# Shaping a minibinder interface against a DUF3806 protein

## The starting pose

The starting design, a 93-residue minibinder, laid its second and third helices against a DUF3806 domain-containing protein from Micromonosporaceae. Every structure and binding outcome described here was computed, not measured.

Target sequence: MTTIEQIDGVDRGDPPHDSSTLVRRCTTLRRKSLDRFTPEDLRIMLGQREAVPILLPLAVDMLVDNPLAEGDFYPGDLLMTVLRLPSSTWVTLQDGRRRLTAAVAAVDLDPADLPPEVIDAVATAKQNSV

Starting design: MLEKDFKELLESLKEANKKISEKGKDFPPRYDPEMEISVFLVDEIDKILKRNGLEGDKKLRKRAYRLVHEAIKSGEYKDPEKFVEKLKEIFKN

Co-folded model of the target and the binder:
């Protein structure tokens, strides 16, 4: 129902025909209903630092429910994108950050199926949850 | 058919790599050329799957997507011939 374009009031217009795939995807996602966003949509937009104040709370809610939510590439690829966001990004979402850390710390690892960076992130979260 | 799709992908990936190179070292800090190529390759693979009636083959799609991820991590996307040959092998199996 609600889109990023509706919330921030910015209409960027249609992308030129020669726009890159990534630029076109980000433009399309600004017009997509937020309740239809997928883990991959969030991974793309947050990776580009697009609409972070709007999208980060949504990504946190999704990752609290499933820390290993998978976009296109691997279990936890959204999580890794979110964890790479600058610390300043979290200033207005400290409770969300604590909720996310707790959820990640609770992940049971299957080391055969997870990339090393996801395993490291879970291990770090477990250390910080003492 | 499928061979034509791979030939077209090869040429398109060469062009995509050239465009990324031409942007040079002054990319905006938020622009990620590796994400650009990854989104491009996923879209092209989806088109190939659709054109060939393979969009229902979830194992094939997952393997192809994992190949994309591996190619980004290794830098192999910069060698279009090698990437496309590996992709062909995935479609054969």
């Amino acid at each position: 129902m609600t889109t990023i374009e509706q919330i921030d009031g910015v209409d960027r217009g249609d992308p030129p025909h020669d726009s890159s795939t990534l630029v076109r995807r980000c433009t399309t996602l600004r017009r997509k209903s937020l309740d239809r966003f997928t883990p991959e949509d969030l991974r793309i937009m947050l990776g580009q630092r697009e609409a972070v104040p709007i999208l980060l709370p949504l990504a946190v809610d999704m990752l609290v429910d499933n820390p290993l939510a998978e976009g296109d590439f691997y279990p936890g690829d959204l999580l890794m994108t979110v964890l790479r966001l600058p610390s300043s990004t979290w200033v207005t979402l400290q409770d969300g950050r604590r909720r996310l850390t707790a959820a990640v710390a609770a992940v049971d690892l299957d080391p055969a199926d997870l990339p090393p960076e996801v395993i490291d992130a879970v291990a770090t979260a477990k250390q910080n949850s003492v | 058919m499928l061979e034509k799709d791979f030939k077209e992908l090869l040429e398109s990936l060469k062009e995509a790599n050239k465009k990324i190179s031409e942007k040079g070292k002054d990319f905006p800090p938020r622009y990620d050329p590796e994400m650009e190529i990854s989104v491009f390759l996923v879209d092209e693979i989806d088109k190939i799957l659709k054109r060939n009636g393979l969009e229902g083959d979830k194992k094939l799609r997952k393997r192809a997507y994992r190949l994309v991820h591996e190619a980004i991590k290794s830098g192999e996307y910069k060698d279009p011939e090698k990437f496309v040959e590996k992709l062909k092998e995935i479609f054969k199996n």

On the binder's second helix, Met35 and Val39 covered a patch formed by target Thr21, Leu22, Ile44 and Gln48. Binder Ser38, Val42, Val68 and His69 surrounded target Phe73, while binder Lys62 formed a salt bridge with target Glu70. Below, residues belong to the binder unless assigned to the target, and each variant is compared with the working design, the best obtained up to that point.

## The loop and the two helices

The first variant put methionine in place of Arg30, which lay against target Arg49, and alanine in place of Tyr31, which grazed target Gln48. With these mutations in the binder, predicted affinity held, and neither was kept. Both new residues only brushed target Gln48, suggesting that the original side chains had contributed little.

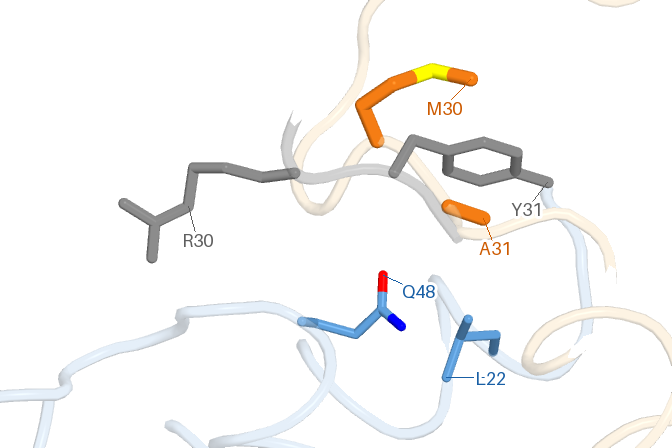
Methionine in place of Arg30 and alanine in place of Tyr31 near target Leu22 and Gln48, with the old binder overlaid on the new pose (old side chains gray, new orange, target blue). Dashes in these pictures mark polar contacts in a single prediction; the description keeps to bonds found in a majority of the models.

Next came asparagine in place of Tyr31 and phenylalanine in place of both Met35, which touched target Leu22, Ile44 and Gln48, and Val68, which touched target Phe73. Set against the working design, this variant came out far behind in predicted affinity. No reliable pose emerged, possibly because the rings crowded sites occupied by smaller side chains.

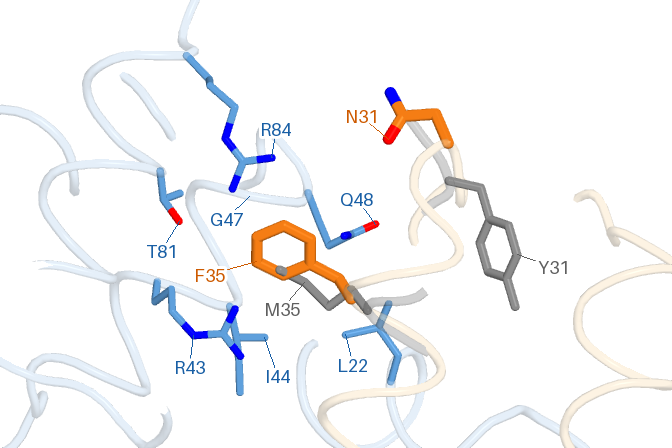
Phenylalanine in place of Met35 and asparagine in place of Tyr31, with target Leu22, Ile44 and Gln48.

Lysine in place of Arg30 and histidine in place of Tyr31 accompanied methionine in place of Arg66, which hydrogen-bonded to the backbone of target Phe73. Grafting these on left the modelled grip about the same, and they were not retained. That bond and the packing against target Arg49 disappeared, so neither seemed essential.

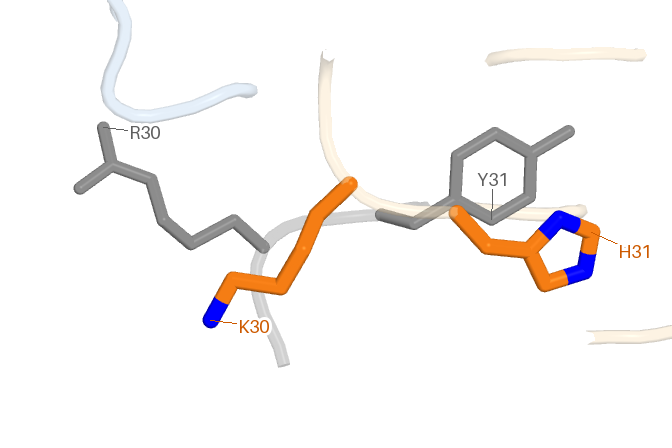
Lysine in place of Arg30 and histidine in place of Tyr31, with the old binder overlaid on the new pose.

Tyrosine in place of Met35, over target Ile44, was tested with tryptophan in place of Asp43, beside target Thr21. Predicted binding worsened sharply. The binder could not be placed with confidence, again suggesting that position 35 suited rings poorly, although the tryptophan could also have been responsible.

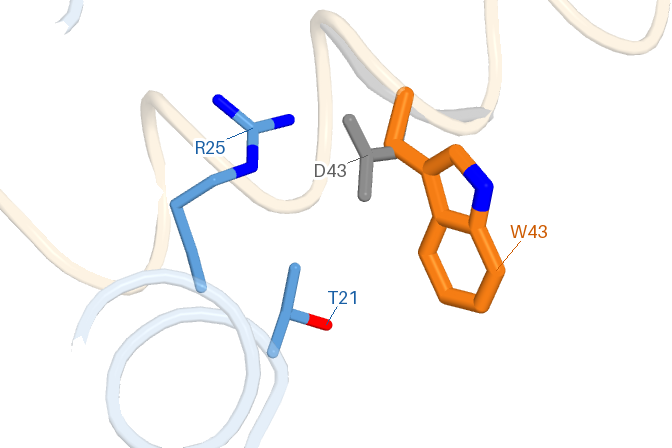
Tryptophan in place of Asp43, overlaid on the earlier pose, with target Thr21 and Arg25.

Aspartate was introduced in place of Glu36, which hydrogen-bonded to target Ser20 and the backbone of target Thr21 and Leu22, with tryptophan in place of His69, which touched target Phe73 and Tyr74. The pair appeared to improve predicted binding and entered the working design. Asp36 kept the bonds to target Ser20 and Leu22, Trp69 additionally reached target Pro115, and the Asp32 backbone bonded to target Gln48. The larger ring may have buried more nonpolar surface, but neither mutation was tested alone.

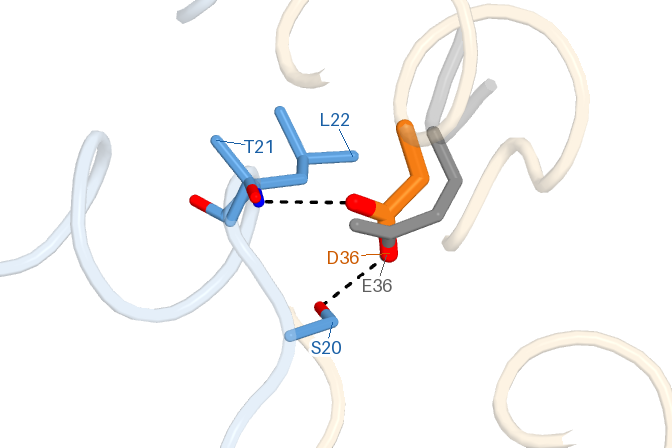
Aspartate in place of Glu36, with target Ser20, Thr21 and Leu22.

## Around target Gly47, Gln48 and Arg49

Arg30 now bonded through its backbone to target Gln48 and lay near the like-charged target Arg49. Phenylalanine in its place was combined with valine in place of Met35 and glutamate in place of Asp43, then paired with target Arg25. When these entered the binder, predicted affinity fell. The salt bridge survived and Phe30 rested on target Gln48 and Arg49, but the shorter Val35 lost target Leu22 and Ile44, a plausible cost.

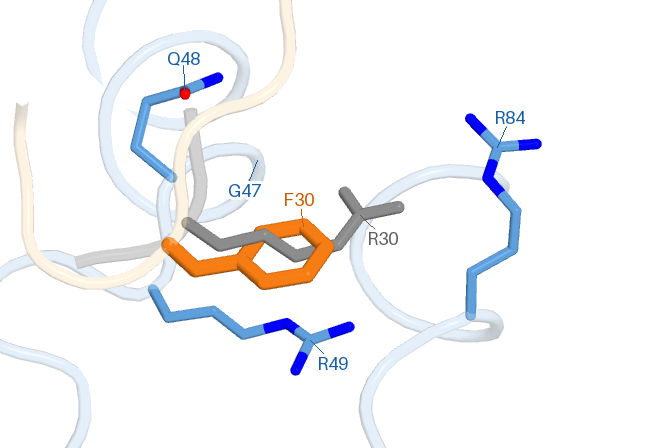
Phenylalanine in place of Arg30, with target Gly47, Gln48 and Arg49.

Valine in place of Met35 was then paired with asparagine in place of Asp32, whose backbone bonded to target Gln48. This variant's computed affinity came out behind that of the working design. Asn32 gained a hydrogen bond to the backbone of target Gly47, but Pro29, Arg30 and Tyr31 all lost contacts, which may have outweighed it.

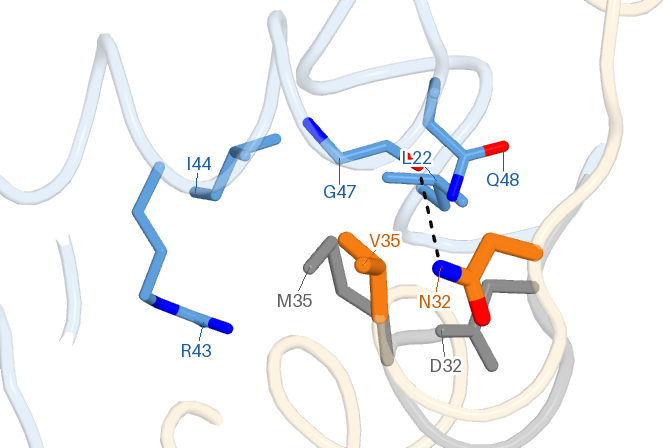
Valine in place of Met35 and asparagine in place of Asp32, with target Ile44, Gly47 and Gln48.

Aspartate in place of Met35, on the largely nonpolar patch, came with arginine in place of Tyr65, which rested on target Asp72. Grafting them on loosened the modelled grip. Asp35 formed a salt bridge with target Arg43, and Arg65 with target Asp72, but these apparently failed to repay the lost packing on target Leu22 and Ile44.

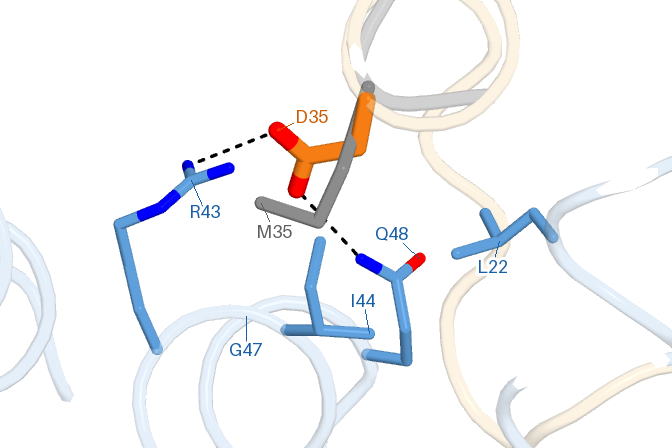
Aspartate in place of Met35, with target Leu22, Arg43, Ile44 and Gln48.

Phenylalanine in place of Arg30, asparagine in place of Asp32 and valine in place of Met35, all at positions touching target Gln48, were examined together. Predicted binding improved, and this became the working design. Phe30 lay against target Gln48 and Arg49, Asn32 bonded to target Gly47 and Gln48, and Val35 touched target Ile44 and Gly47. Only Phe30 distinguished this variant from the unfavorable asparagine and valine pair, so it made the difference in that setting, perhaps by removing charge repulsion and steadying the loop. It had not sufficed alongside Val35 and Glu43, implying that its benefit depended on its partners.

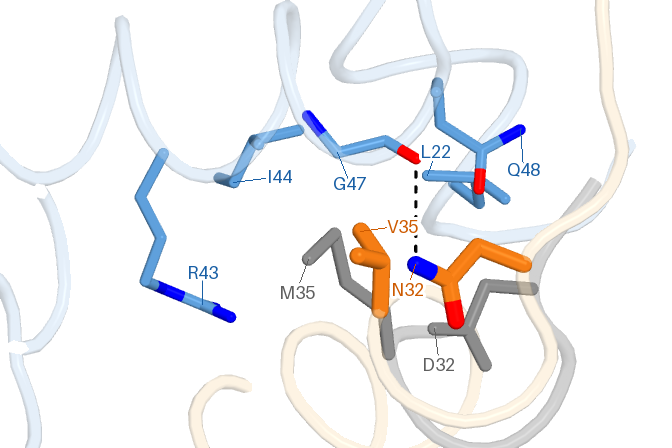
Valine in place of Met35 and asparagine in place of Asp32, with target Arg43, Ile44, Gly47 and Gln48.

## The middle of the second helix

Methionine was placed at Val39, which contacted target Thr21, Leu22 and Ile44, with tryptophan in place of Phe40, grazing target Thr21, and isoleucine in place of Val42, on target Phe73. Together they appeared to impair predicted binding severely. Met39 reached target Arg25, while Phe27 changed partners and Phe30 and Asn32 lost hydrogen bonds, suggesting that the added bulk disturbed the loop's fit.

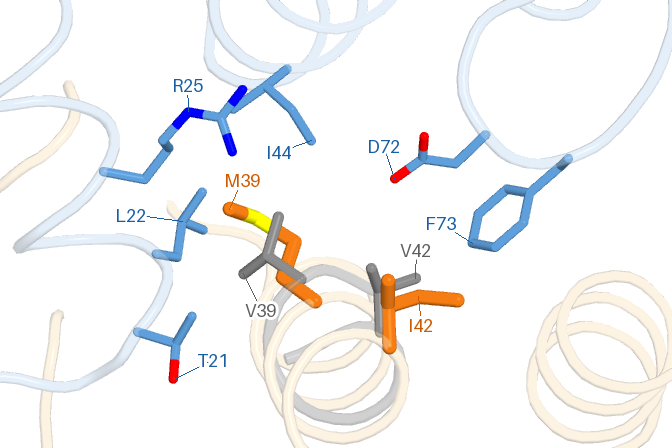
Methionine in place of Val39 and isoleucine in place of Val42, with target Thr21, Arg25, Ile44 and Phe73.

Leucine in place of Phe40, at the edge of target Thr21, accompanied serine in place of Ala71, which had no consistent target contact. With both in the binder, predicted affinity held, and neither was adopted. Contacts were unchanged, as might be expected of peripheral positions.

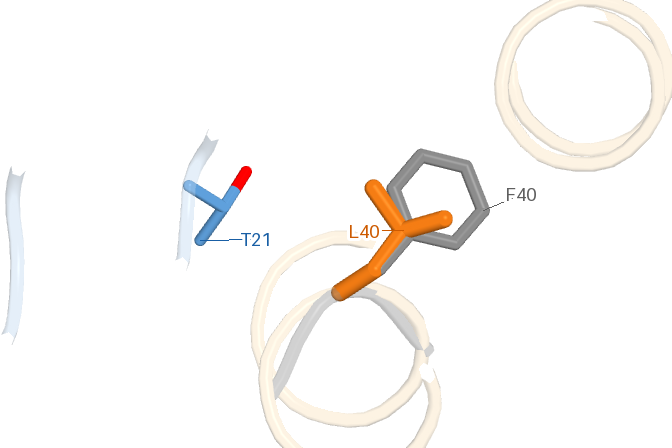
Leucine in place of Phe40, with target Thr21.

Threonine in place of Val39, over target Leu22 and Ile44, was combined with alanine in place of Lys62, the partner of target Glu70. The variant came out far behind in computed affinity and had no dependable pose. A hydroxyl on a nonpolar patch, the missing salt bridge, or both could have accounted for this.

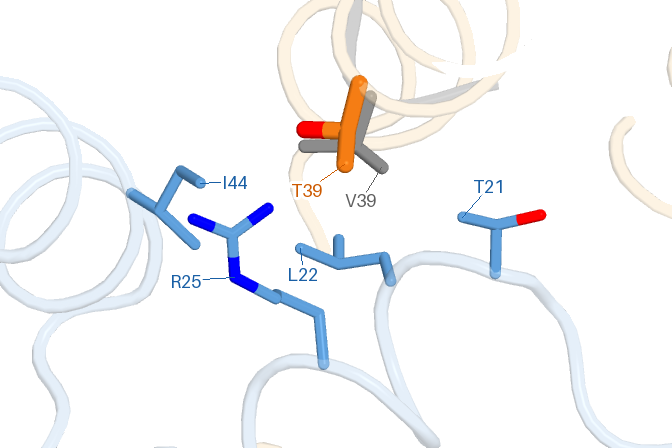
Threonine in place of Val39, with target Thr21, Leu22 and Ile44.

Tyrosine in place of Phe30, against target Gln48 and Arg49, came with glutamate in place of Val42, on target Phe73. Adding them to the working design loosened its predicted grip. Tyr30 preserved the loop contacts, whereas Glu42 approached target Glu40 and Asp72, making charge repulsion the likelier cause.

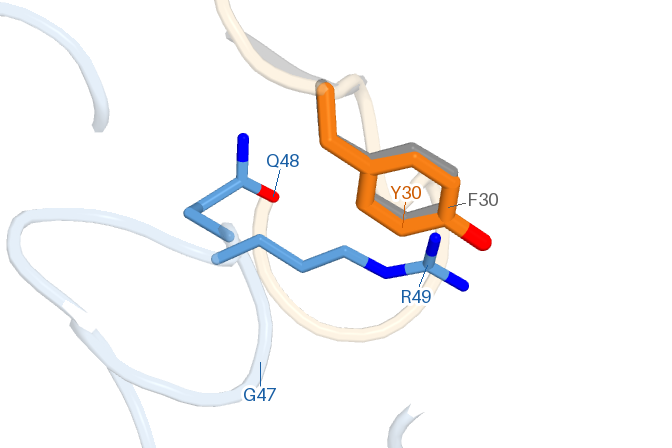
Tyrosine in place of Phe30, with target Gly47, Gln48 and Arg49.

## The rim of the interface

Histidine in place of Asn32, which bonded to target Gly47 and Gln48, was tested with glutamine in place of Asp43, which touched target Thr21. Predicted binding worsened greatly. His32 made no lasting contact, Gln43 only skimmed target Thr21, and Phe27 and Pro29 lost their packing, consistent with asparagine having anchored the loop.

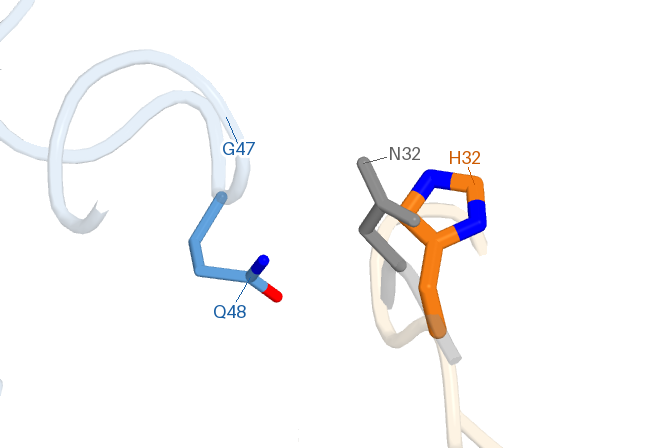
Histidine in place of Asn32, with target Gly47 and Gln48.

Tyrosine in place of Pro29, which touched target Glu50, joined two reversions: glutamate in place of Asp36, on target Leu22, and histidine in place of Trp69, on target Phe73, Tyr74 and Pro115. The set appeared to have little effect on predicted binding and was not kept. Tyr29 lost target Glu50 and His69 lost target Pro115, but Glu36 recovered its original hydrogen bonds, perhaps compensating.

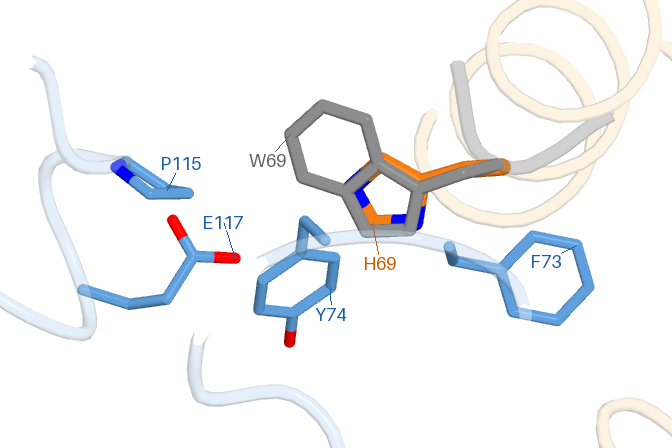
Histidine in place of Trp69, with target Phe73, Tyr74 and Pro115.

Tyrosine in place of Pro29 was also paired with lysine in place of Arg61, which had no regular target partner. When these were introduced, predicted affinity held, and the working design stood. Neither new residue engaged the target steadily, suggesting that the contact with target Glu50 was dispensable.

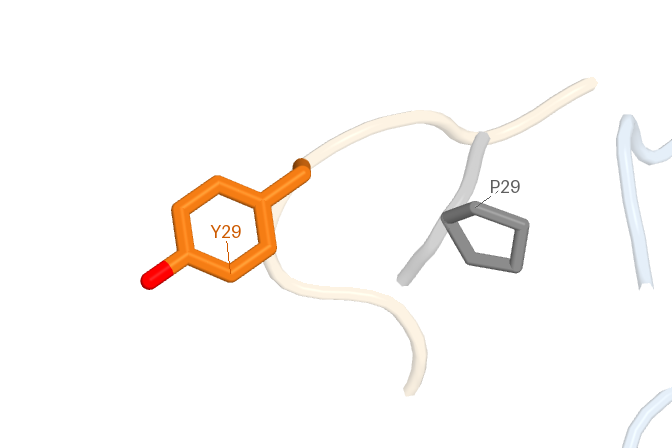
Tyrosine in place of Pro29, with the old binder overlaid on the new pose.

Glutamate in place of Asp36, on target Leu22, was combined with asparagine in place of Lys62, which paired with target Glu70. Predicted affinity came out far behind that of the working design. Glu36 gained hydrogen bonds to target Ser20 and Leu22, but Asn62 made no stable contact. Because Glu36 had been tolerated earlier, the lost salt bridge was the more probable cause.

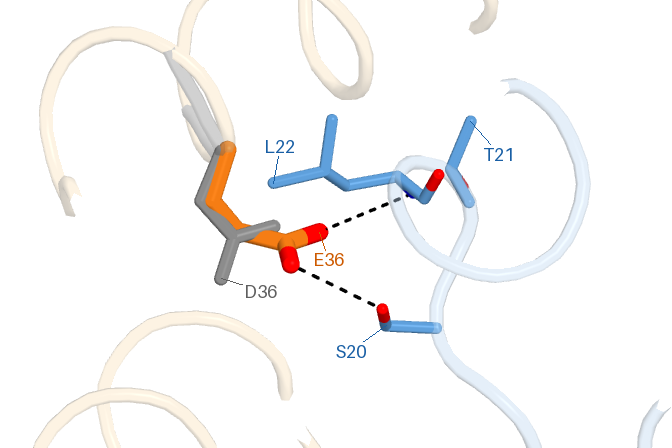
Glutamate in place of Asp36, with target Ser20, Thr21 and Leu22.

## The interface as a whole

The best design carried Phe30, Asn32, Val35, Asp36 and Trp69. It was predicted to bind far better than the start, through a confidently modelled interface.

Final design: MLEKDFKELLESLKEANKKISEKGKDFPPFYNPEVDISVFLVDEIDKILKRNGLEGDKKLRKRAYRLVWEAIKSGEYKDPEKFVEKLKEIFKN

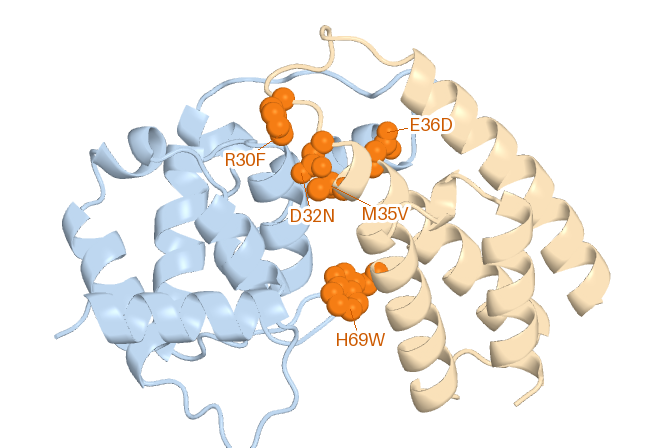
The final complex, with the target pale blue, the binder pale orange and side chains that differ from the start as orange spheres.

The predictions favored compact nonpolar side chains at positions 39 and 42, facing target Leu22 and Ile44 and target Phe73 respectively, and a lysine at 62 opposite target Glu70. In the loop, they favored phenylalanine at 30 with a hydrogen-bonding asparagine at 32, the only setting in which valine at 35 was part of a gain over methionine. An acidic residue at 36 and an aromatic ring at 69 completed the interface, while positions 29, 61, 66 and 71 tolerated the substitutions tried.

Variants with rings or a charge at 35, added bulk or polarity at 39, an acid at 42, histidine at 32, or no lysine at 62 were predicted to bind less well. Since the mutations came in groups, these preferences remained inferences about individual positions.